# A nanobody against Burkholderia FliT, side chain by side chain

The starting design is a 121-residue nanobody that sits across helices and loops of the Burkholderia flagellar protein FliT.

Target sequence: MNERPLRSECDEFSAAYEAGITSVCRRYDDQTPEVTLASESARLDVLAAVLRRDSMAAPGAARMSDDERAIMLEILADTASVVRRLAQLNEAYVTRLQSRDSARPPQL

Starting design: EVQLVESGGGLVQPGGSLRLSCAASRFTFSDFFMYWVRQAPGKGLEWVSLISPKSGDTKYPDSVKGRFTISRDNAKNTLYLQMNSLRPEDTAVYYCAKDNPWVGGPSVDYRGQGTLVTVSS

Predicted complex (target, then binder):
Amino acid sequence: MNERPLRSECDEFSAAYEAGITSVCRRYDDQTPEVTLASESARLDVLAAVLRRDSMAAPGAARMSDDERAIMLEILADTASVVRRLAQLNEAYVTRLQSRDSARPPQL
Amino acid sequence: EVQLVESGGGLVQPGGSLRLSCAASRFTFSDFFMYWVRQAPGKGLEWVSLISPKSGDTKYPDSVKGRFTISRDNAKNTLYLQMNSLRPEDTAVYYCAKDNPWVGGPSVDYRGQGTLVTVSS
């Protein structure tokens, strides 16, 4: 773990989110999970609001096509999975900050 | 990309002191656990100190406890290692290293190029 993280080397949680986890690990090397959690949560809120507005559109109003809705639902599901993963990583990090016994030396 | 640059190494006699510095950039330094690790000639990496982010709590292995002091200046994005009572076995390349908070436990994702410390008569 003395090298830059790869998708499979982020931690035991990263394998389940291959493209997203790798992107998050590389993309946010300079940030903590807390910062990334905030931005991904805001993205989730926007995606959910757009889908809700479309489902409640008045008769005759323009709506998403079936293909557009399927893509949006996939992005929503992926974003929700990333948010759950970030929450777990953030909890682990906060635990290390709060406990001197949890501040163990790094594996080299 | 994260950048760590060590300095302050050199030749010193046994019993002497040195202070190492590490200039950190391109990440929010104050949010991260930081480490000093060293590599003696022909040997693997050995952890020699850690410091927690904002609180500055510290930890050392028995081999250096009482002789080495890690500190940080979050306003200057700089990590320090004060080394006192140096011994020939402290001869190594010393690396500043950054914690990886994207894994479930303590680990390193970046280190600098290192600075050589030679303790010799």

Numbering runs sequentially along each chain and follows no antibody scheme. All structures and binding effects here are computed predictions, not laboratory measurements.

The binder's CDR1 lies against target D30 to T32 and the helix carrying Y93, R96 and L97. In CDR3, W102 settles among target V24, Y28, P33, T36, L86 and L89, while D99 forms a salt bridge with target R96. The target's C-terminal tail runs past CDR2 and over the binder's framework residues W47 and L45.

## The CDR3 tip and the CDR2 face

V103S, in CDR3, is worth a look because it is predicted to leave binding about unchanged. The valine rests against target E9, whereas serine finds no steady partner, and binder W102 loses touch with target V24. Neither contact seems to matter much, and the starting design stays.

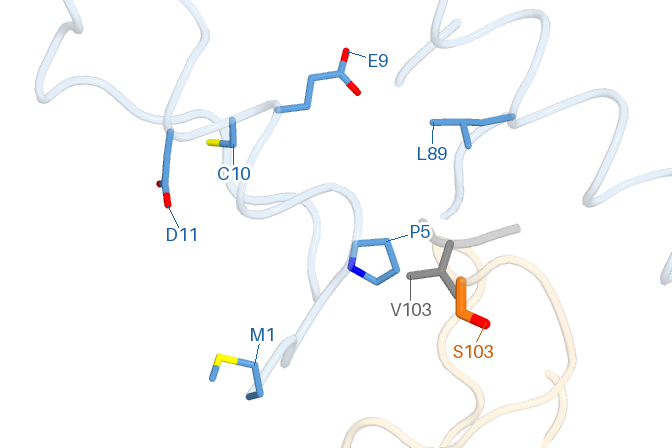
V103S, with the old side chain gray, the new one orange, and target residues including E9, C10 and L89 blue. Each close-up shows one of several predicted models, with close polar atoms joined by dashes; the text follows the consensus of the predictions, so the two can differ.

The L50V variant, in CDR2, is predicted to bind more tightly than the starting design. Both side chains touch target A103, but with valine, binder D57 gains contact with A103 and a hydrogen bond to the target S102 backbone, and binder K59 forms a salt bridge with target D101. The shorter side chain may let the tail settle closer. L50V is carried forward.

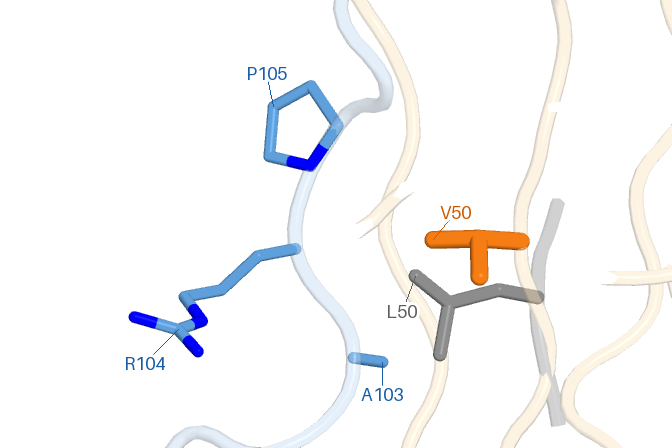
L50V beside target A103, R104 and P105.

It seems from the prediction that D57T binds far less strongly than the best design so far. This CDR2 aspartate, though near the like charge of target D101, hydrogen-bonds to target S102 and the backbone of S102 and A103. With threonine the binder cannot be placed confidently, perhaps because a hydroxyl cannot reproduce the carboxylate's network.

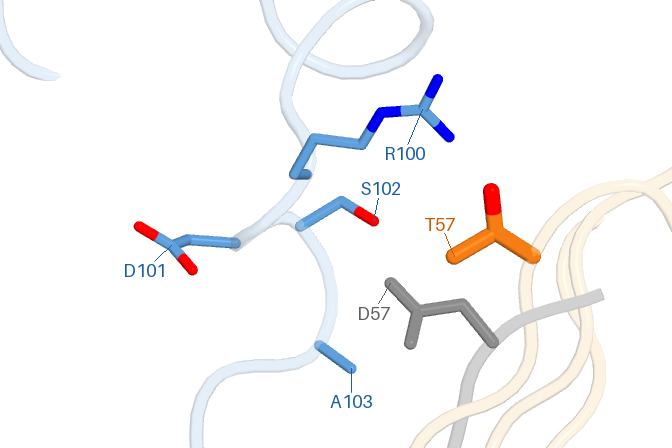
D57T beside target R100, D101, S102 and A103.

## Around target R96 and the tail

D99F leaves the nanobody a far weaker predicted binder. The edit removes CDR3's salt bridge to target R96, and no reliable complex emerges. A bulky ring would plausibly crowd the arginine while leaving its charge unpaired.

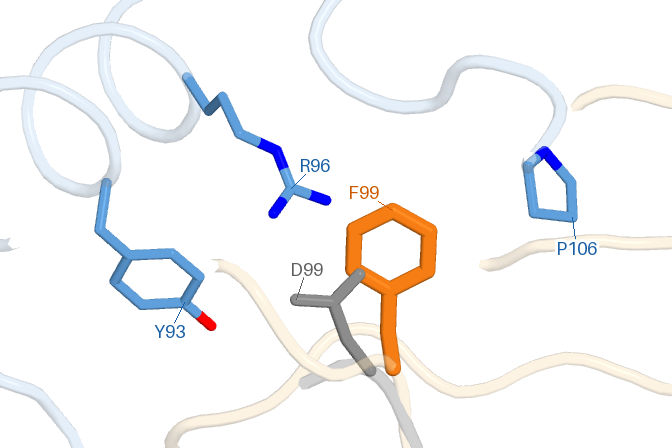
D99F laid onto the earlier design's pose, with target Y93, R96 and P106.

Y35A, in CDR1, deserves a look because it sharply impairs modelled binding. The tyrosine lies against target P106, a favorable pairing of aromatic ring and proline. Alanine is probably too small to support the tail there, and the binder's placement becomes uncertain.

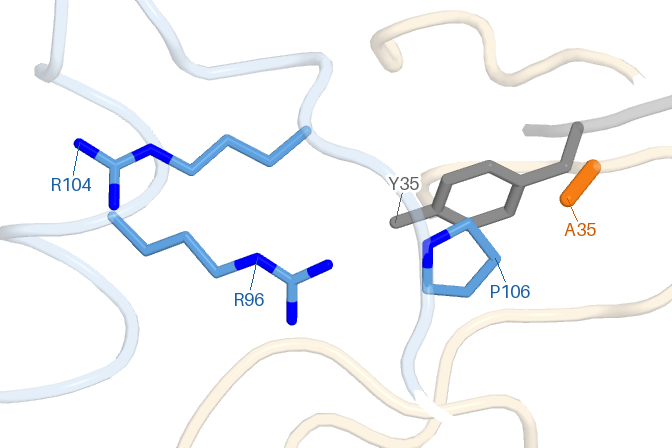
Y35A beside target R96, R104 and P106.

The S107R variant is predicted to bind far less tightly than the best design so far. This CDR3 serine only grazes target P106, yet arginine leaves no dependable pose. With so little contact to lose, the likelier trouble is added bulk or positive charge.

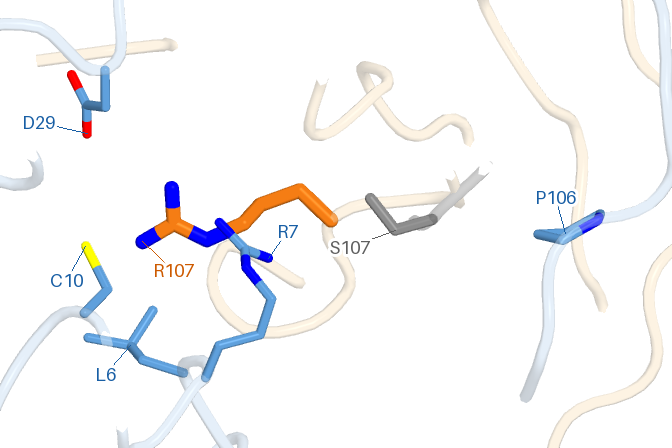
S107R laid onto the earlier design's pose, near target L6, R7, D29 and P106.

## The rim of CDR3 and CDR1

G104E seems, in the model, to bind about as strongly as the best design so far. The CDR3 glycine brushes target L89, and glutamate makes equally slight contact with target A92. There appears to be room for a side chain but little for it to do, so glycine stays.

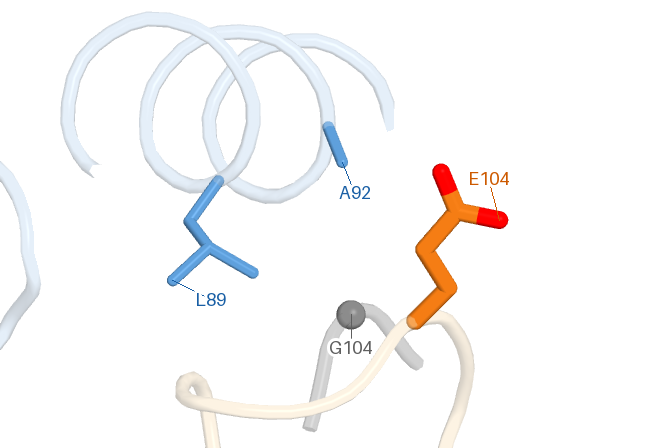
G104E beside target L89 and A92.

F27D makes the nanobody a much weaker binder in the prediction. The CDR1 phenylalanine leans on target D30, and the aspartate variant has no convincing placement. Two carboxylates may repel here, and losing the ring may also unsettle CDR1 itself.

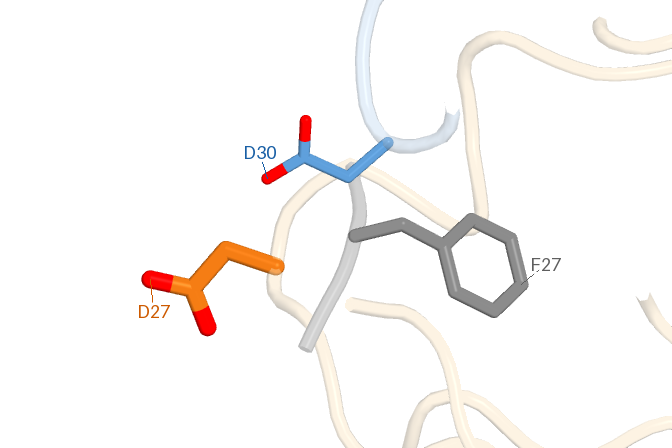
F27D laid onto the earlier design's pose, with target D30.

R26K, next door in the binder, merits a look because it hardly moves predicted binding. Arginine and lysine both just skim target D30, as suits a peripheral position where the charge is preserved. The edit is not kept.

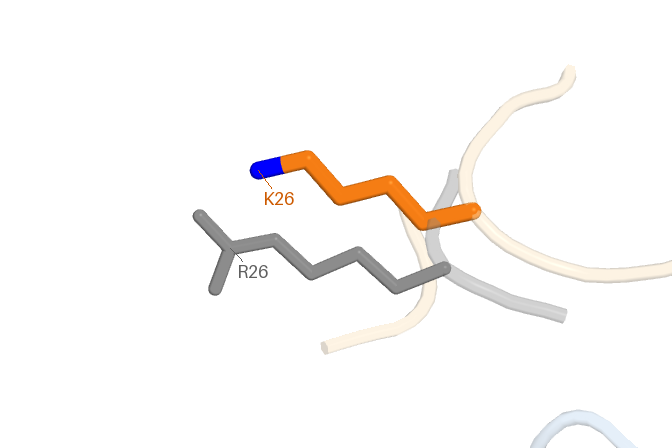
R26K, with no target residue close enough to be drawn.

## Binder loops near the target's helices

The N100E variant is computed to bind far less tightly than the best design so far. This CDR3 asparagine has no steady target partner, so contacts do not explain why glutamate leaves the pose unresolved. An effect on the loop's shape is one possibility.

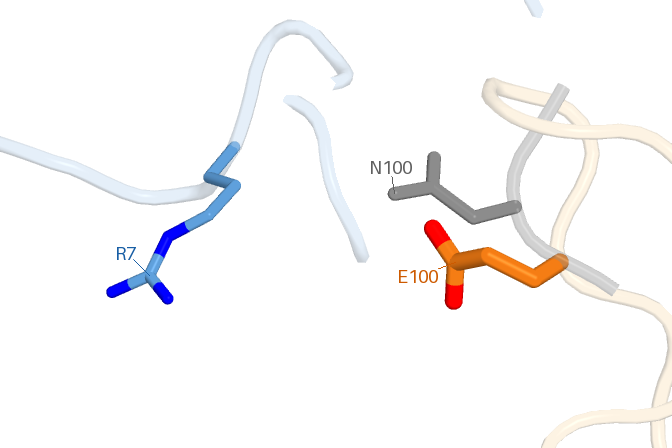
N100E beside target R7.

It seems that P53E, as modelled, binds much less strongly than the best design so far. The CDR2 proline sits against target L97, and with glutamate no trustworthy pose is found. A charged group is a poor partner for leucine, and the turn may also need proline's rigidity.

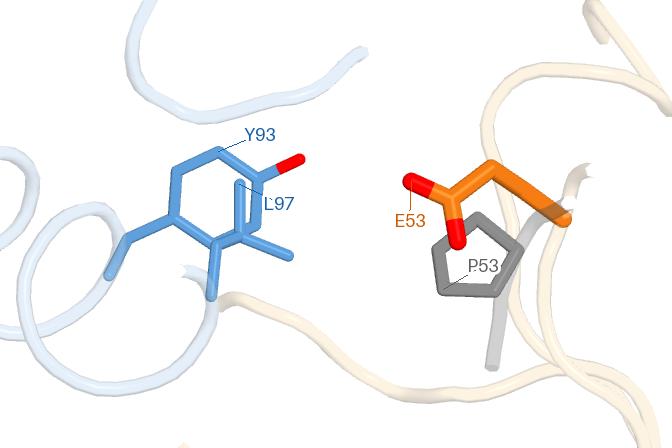
P53E beside target Y93 and L97.

## The base of CDR3 and the target's two ends

V108M leaves a far weaker predicted binder. Valine fits against target P106 and L108, whereas the methionine variant cannot be positioned reliably. Both residues are hydrophobic, so valine's compact, branched shape is probably what matters.

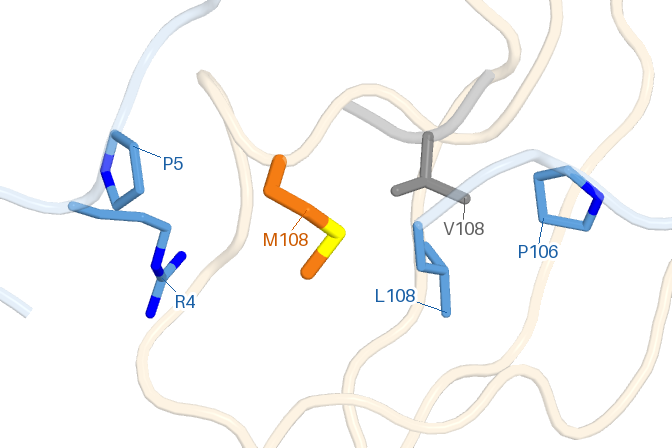
V108M laid onto the earlier design's pose, with target R4, P5, P106 and L108.

Y110D is of interest because it greatly impairs computed binding. The tyrosine lies along target R4. Aspartate could in principle pair with that arginine, but no credible complex results, suggesting that the ring's broad surface is more useful than an opposite charge.

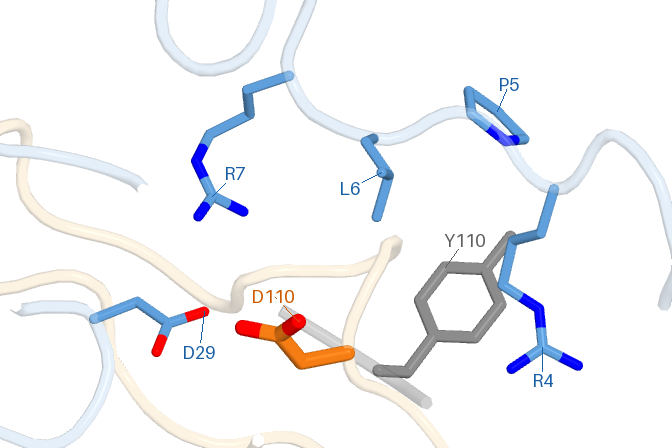
Y110D laid onto the earlier design's pose, near target R4, L6, R7 and D29.

The V108Y variant is expected to bind far less tightly than the best design so far. Valine's contacts with target P106 and L108 again give way to an uncertain pose. A flexible chain and an aromatic ring fare alike, which points to limited room.

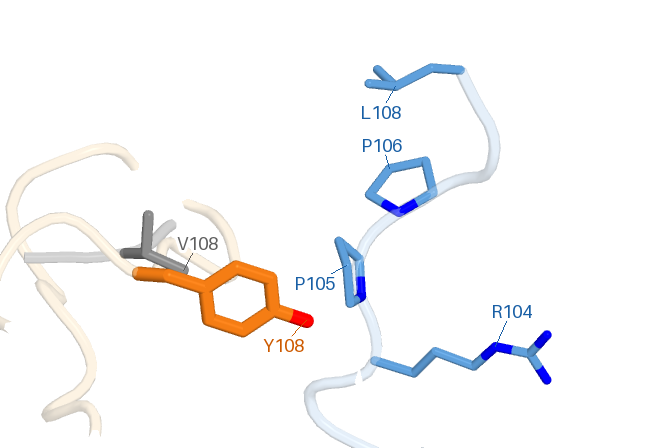
V108Y beside target R104, P105, P106 and L108.

## Where the target's last helix meets its tail

S52N appears, in the prediction, to bind more strongly than the best design so far. The CDR2 serine hardly reaches target S102, while asparagine hydrogen-bonds to both S102 and the target L97 backbone. Its longer amide plausibly ties helix and tail together.

Elsewhere, binder T28 and F33 gain backbone hydrogen bonds to target D30 and Y93 respectively, and binder P101 meets target T32. Binder V2 leaves target D30, and binder D57 gives up its bond to the target S102 backbone and its packing with A103. S52N is carried forward with L50V.

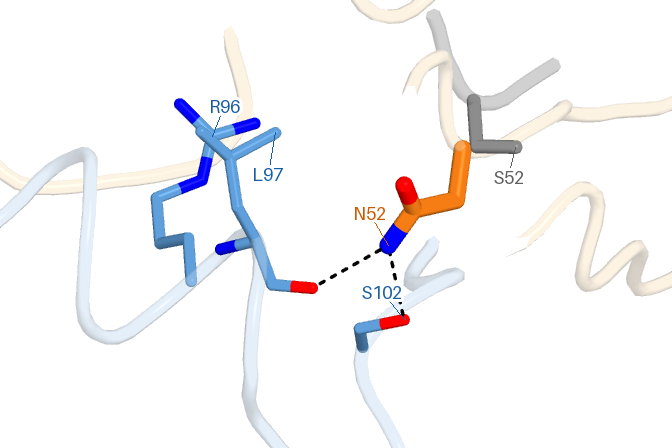
S52N beside target R96, L97 and S102.

Y35L leaves the nanobody a far weaker binder in the model. Leucine still touches target P106, but the new backbone bonds from binder T28 and F33 disappear, as does the contact of binder F32 with target D30. Taken with Y35A, this suggests that hydrophobic contact alone cannot replace tyrosine's ring or hydroxyl.

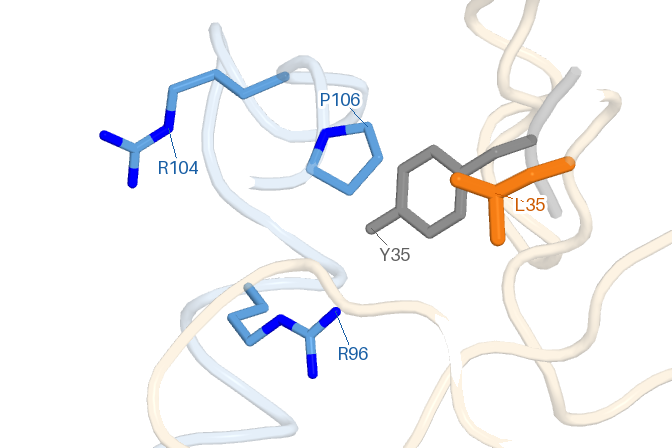
Y35L beside target R96, R104 and P106.

## The pocket at target P33 and T36

W102Y is worth examining because it improves predicted binding. In the best design so far, tryptophan contacts target R26, R27, T32, P33, T36 and L86 and hydrogen-bonds to the Q31 backbone. Tyrosine nestles among target Y28, P33, T36, L86 and L89, bonding to T36 and to the backbone of Y28, Q31 and T32.

The pocket seems to suit a ring whose hydroxyl can both donate and accept hydrogen bonds. Binder V2 also regains target D30 and binder P106 meets target R104, while binder P101 loses target T32. W102Y is carried forward.

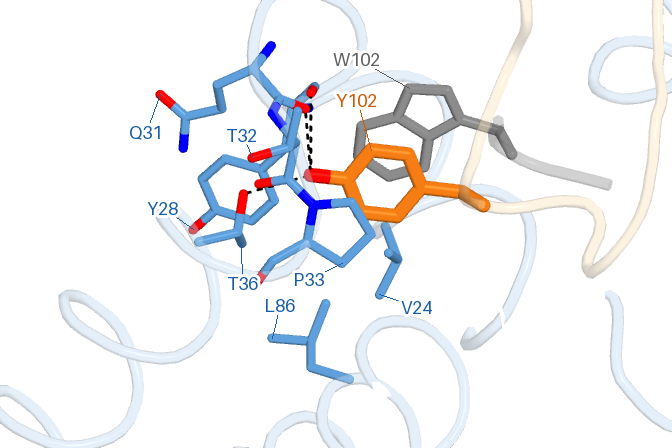
W102Y among target residues including Y28, Q31, T32, P33, T36 and L86.

## The CDR3 stem and the CDR1 face

The D109N variant is predicted to bind less tightly than the best design so far. Aspartate makes only glancing contact with target R7 and D29, and asparagine holds no steady contact. The pose shifts, costing binder F27 its contact with target D30 and binder T28 and F33 their backbone bonds. The charge may help orient the binder indirectly.

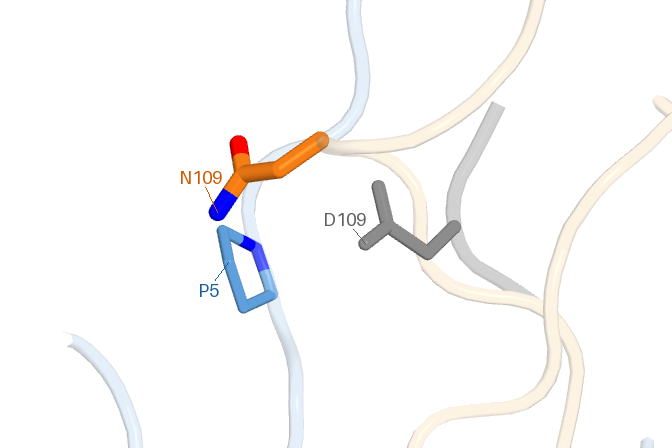
D109N, with the old binder laid onto the new pose, near target P5.

It seems from the model that F33D binds far less strongly than the best design so far. The phenylalanine spreads over target Y93, R96, L97 and S102, and its backbone bonds to Y93. Aspartate yields no reliable pose despite the nearby arginine, so this patch probably needs a broad nonpolar cover.

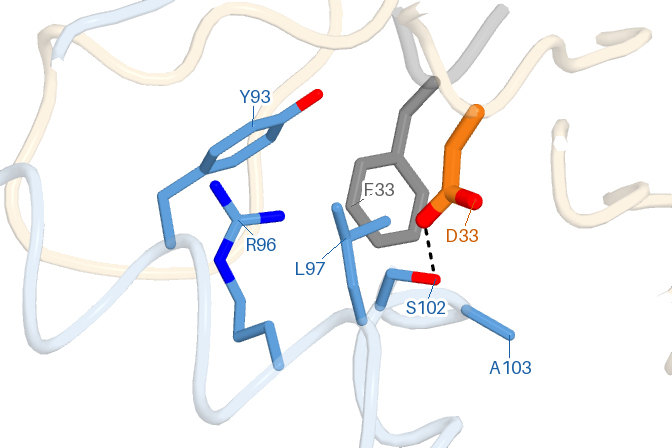
F33D beside target Y93, R96, L97, S102 and A103.

## The whole interface

The best design overall combines L50V, S52N and W102Y. It is predicted to bind far better than the start, with moderate confidence in the modelled interface.

Final design: EVQLVESGGGLVQPGGSLRLSCAASRFTFSDFFMYWVRQAPGKGLEWVSVINPKSGDTKYPDSVKGRFTISRDNAKNTLYLQMNSLRPEDTAVYYCAKDNPYVGGPSVDYRGQGTLVTVSS

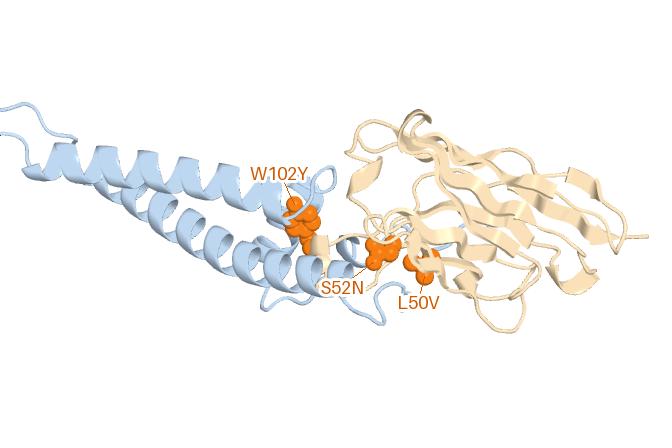
The final complex, with the target pale blue, the binder pale orange and the side chains changed by L50V, S52N and W102Y as orange spheres.

The predictions favor a binder that holds FliT's pocket, last helix and tail together. For the pocket at target P33 and T36, they prefer tyrosine at binder position 102, offering both a ring and hydrogen bonds. Along the helix, they favor nonpolar cover from binder F33 and P53, the charge of binder D99 against target R96, and the amide of binder N52 bridging to the tail. The tail is best served by compact valines at binder positions 50 and 108 and tyrosine at 35. At the edges, the predictions favor keeping the rings of binder F27 and Y110.

They disfavor acidic replacements at binder positions 27, 33, 53, 100 and 110, extra bulk at 108, and arginine at 107, and they prefer aspartate to the neutral residues tried at 57 and 109. Binder positions 26, 103 and 104 tolerate the edits tried, but sparse contact alone does not mark a position as free to change.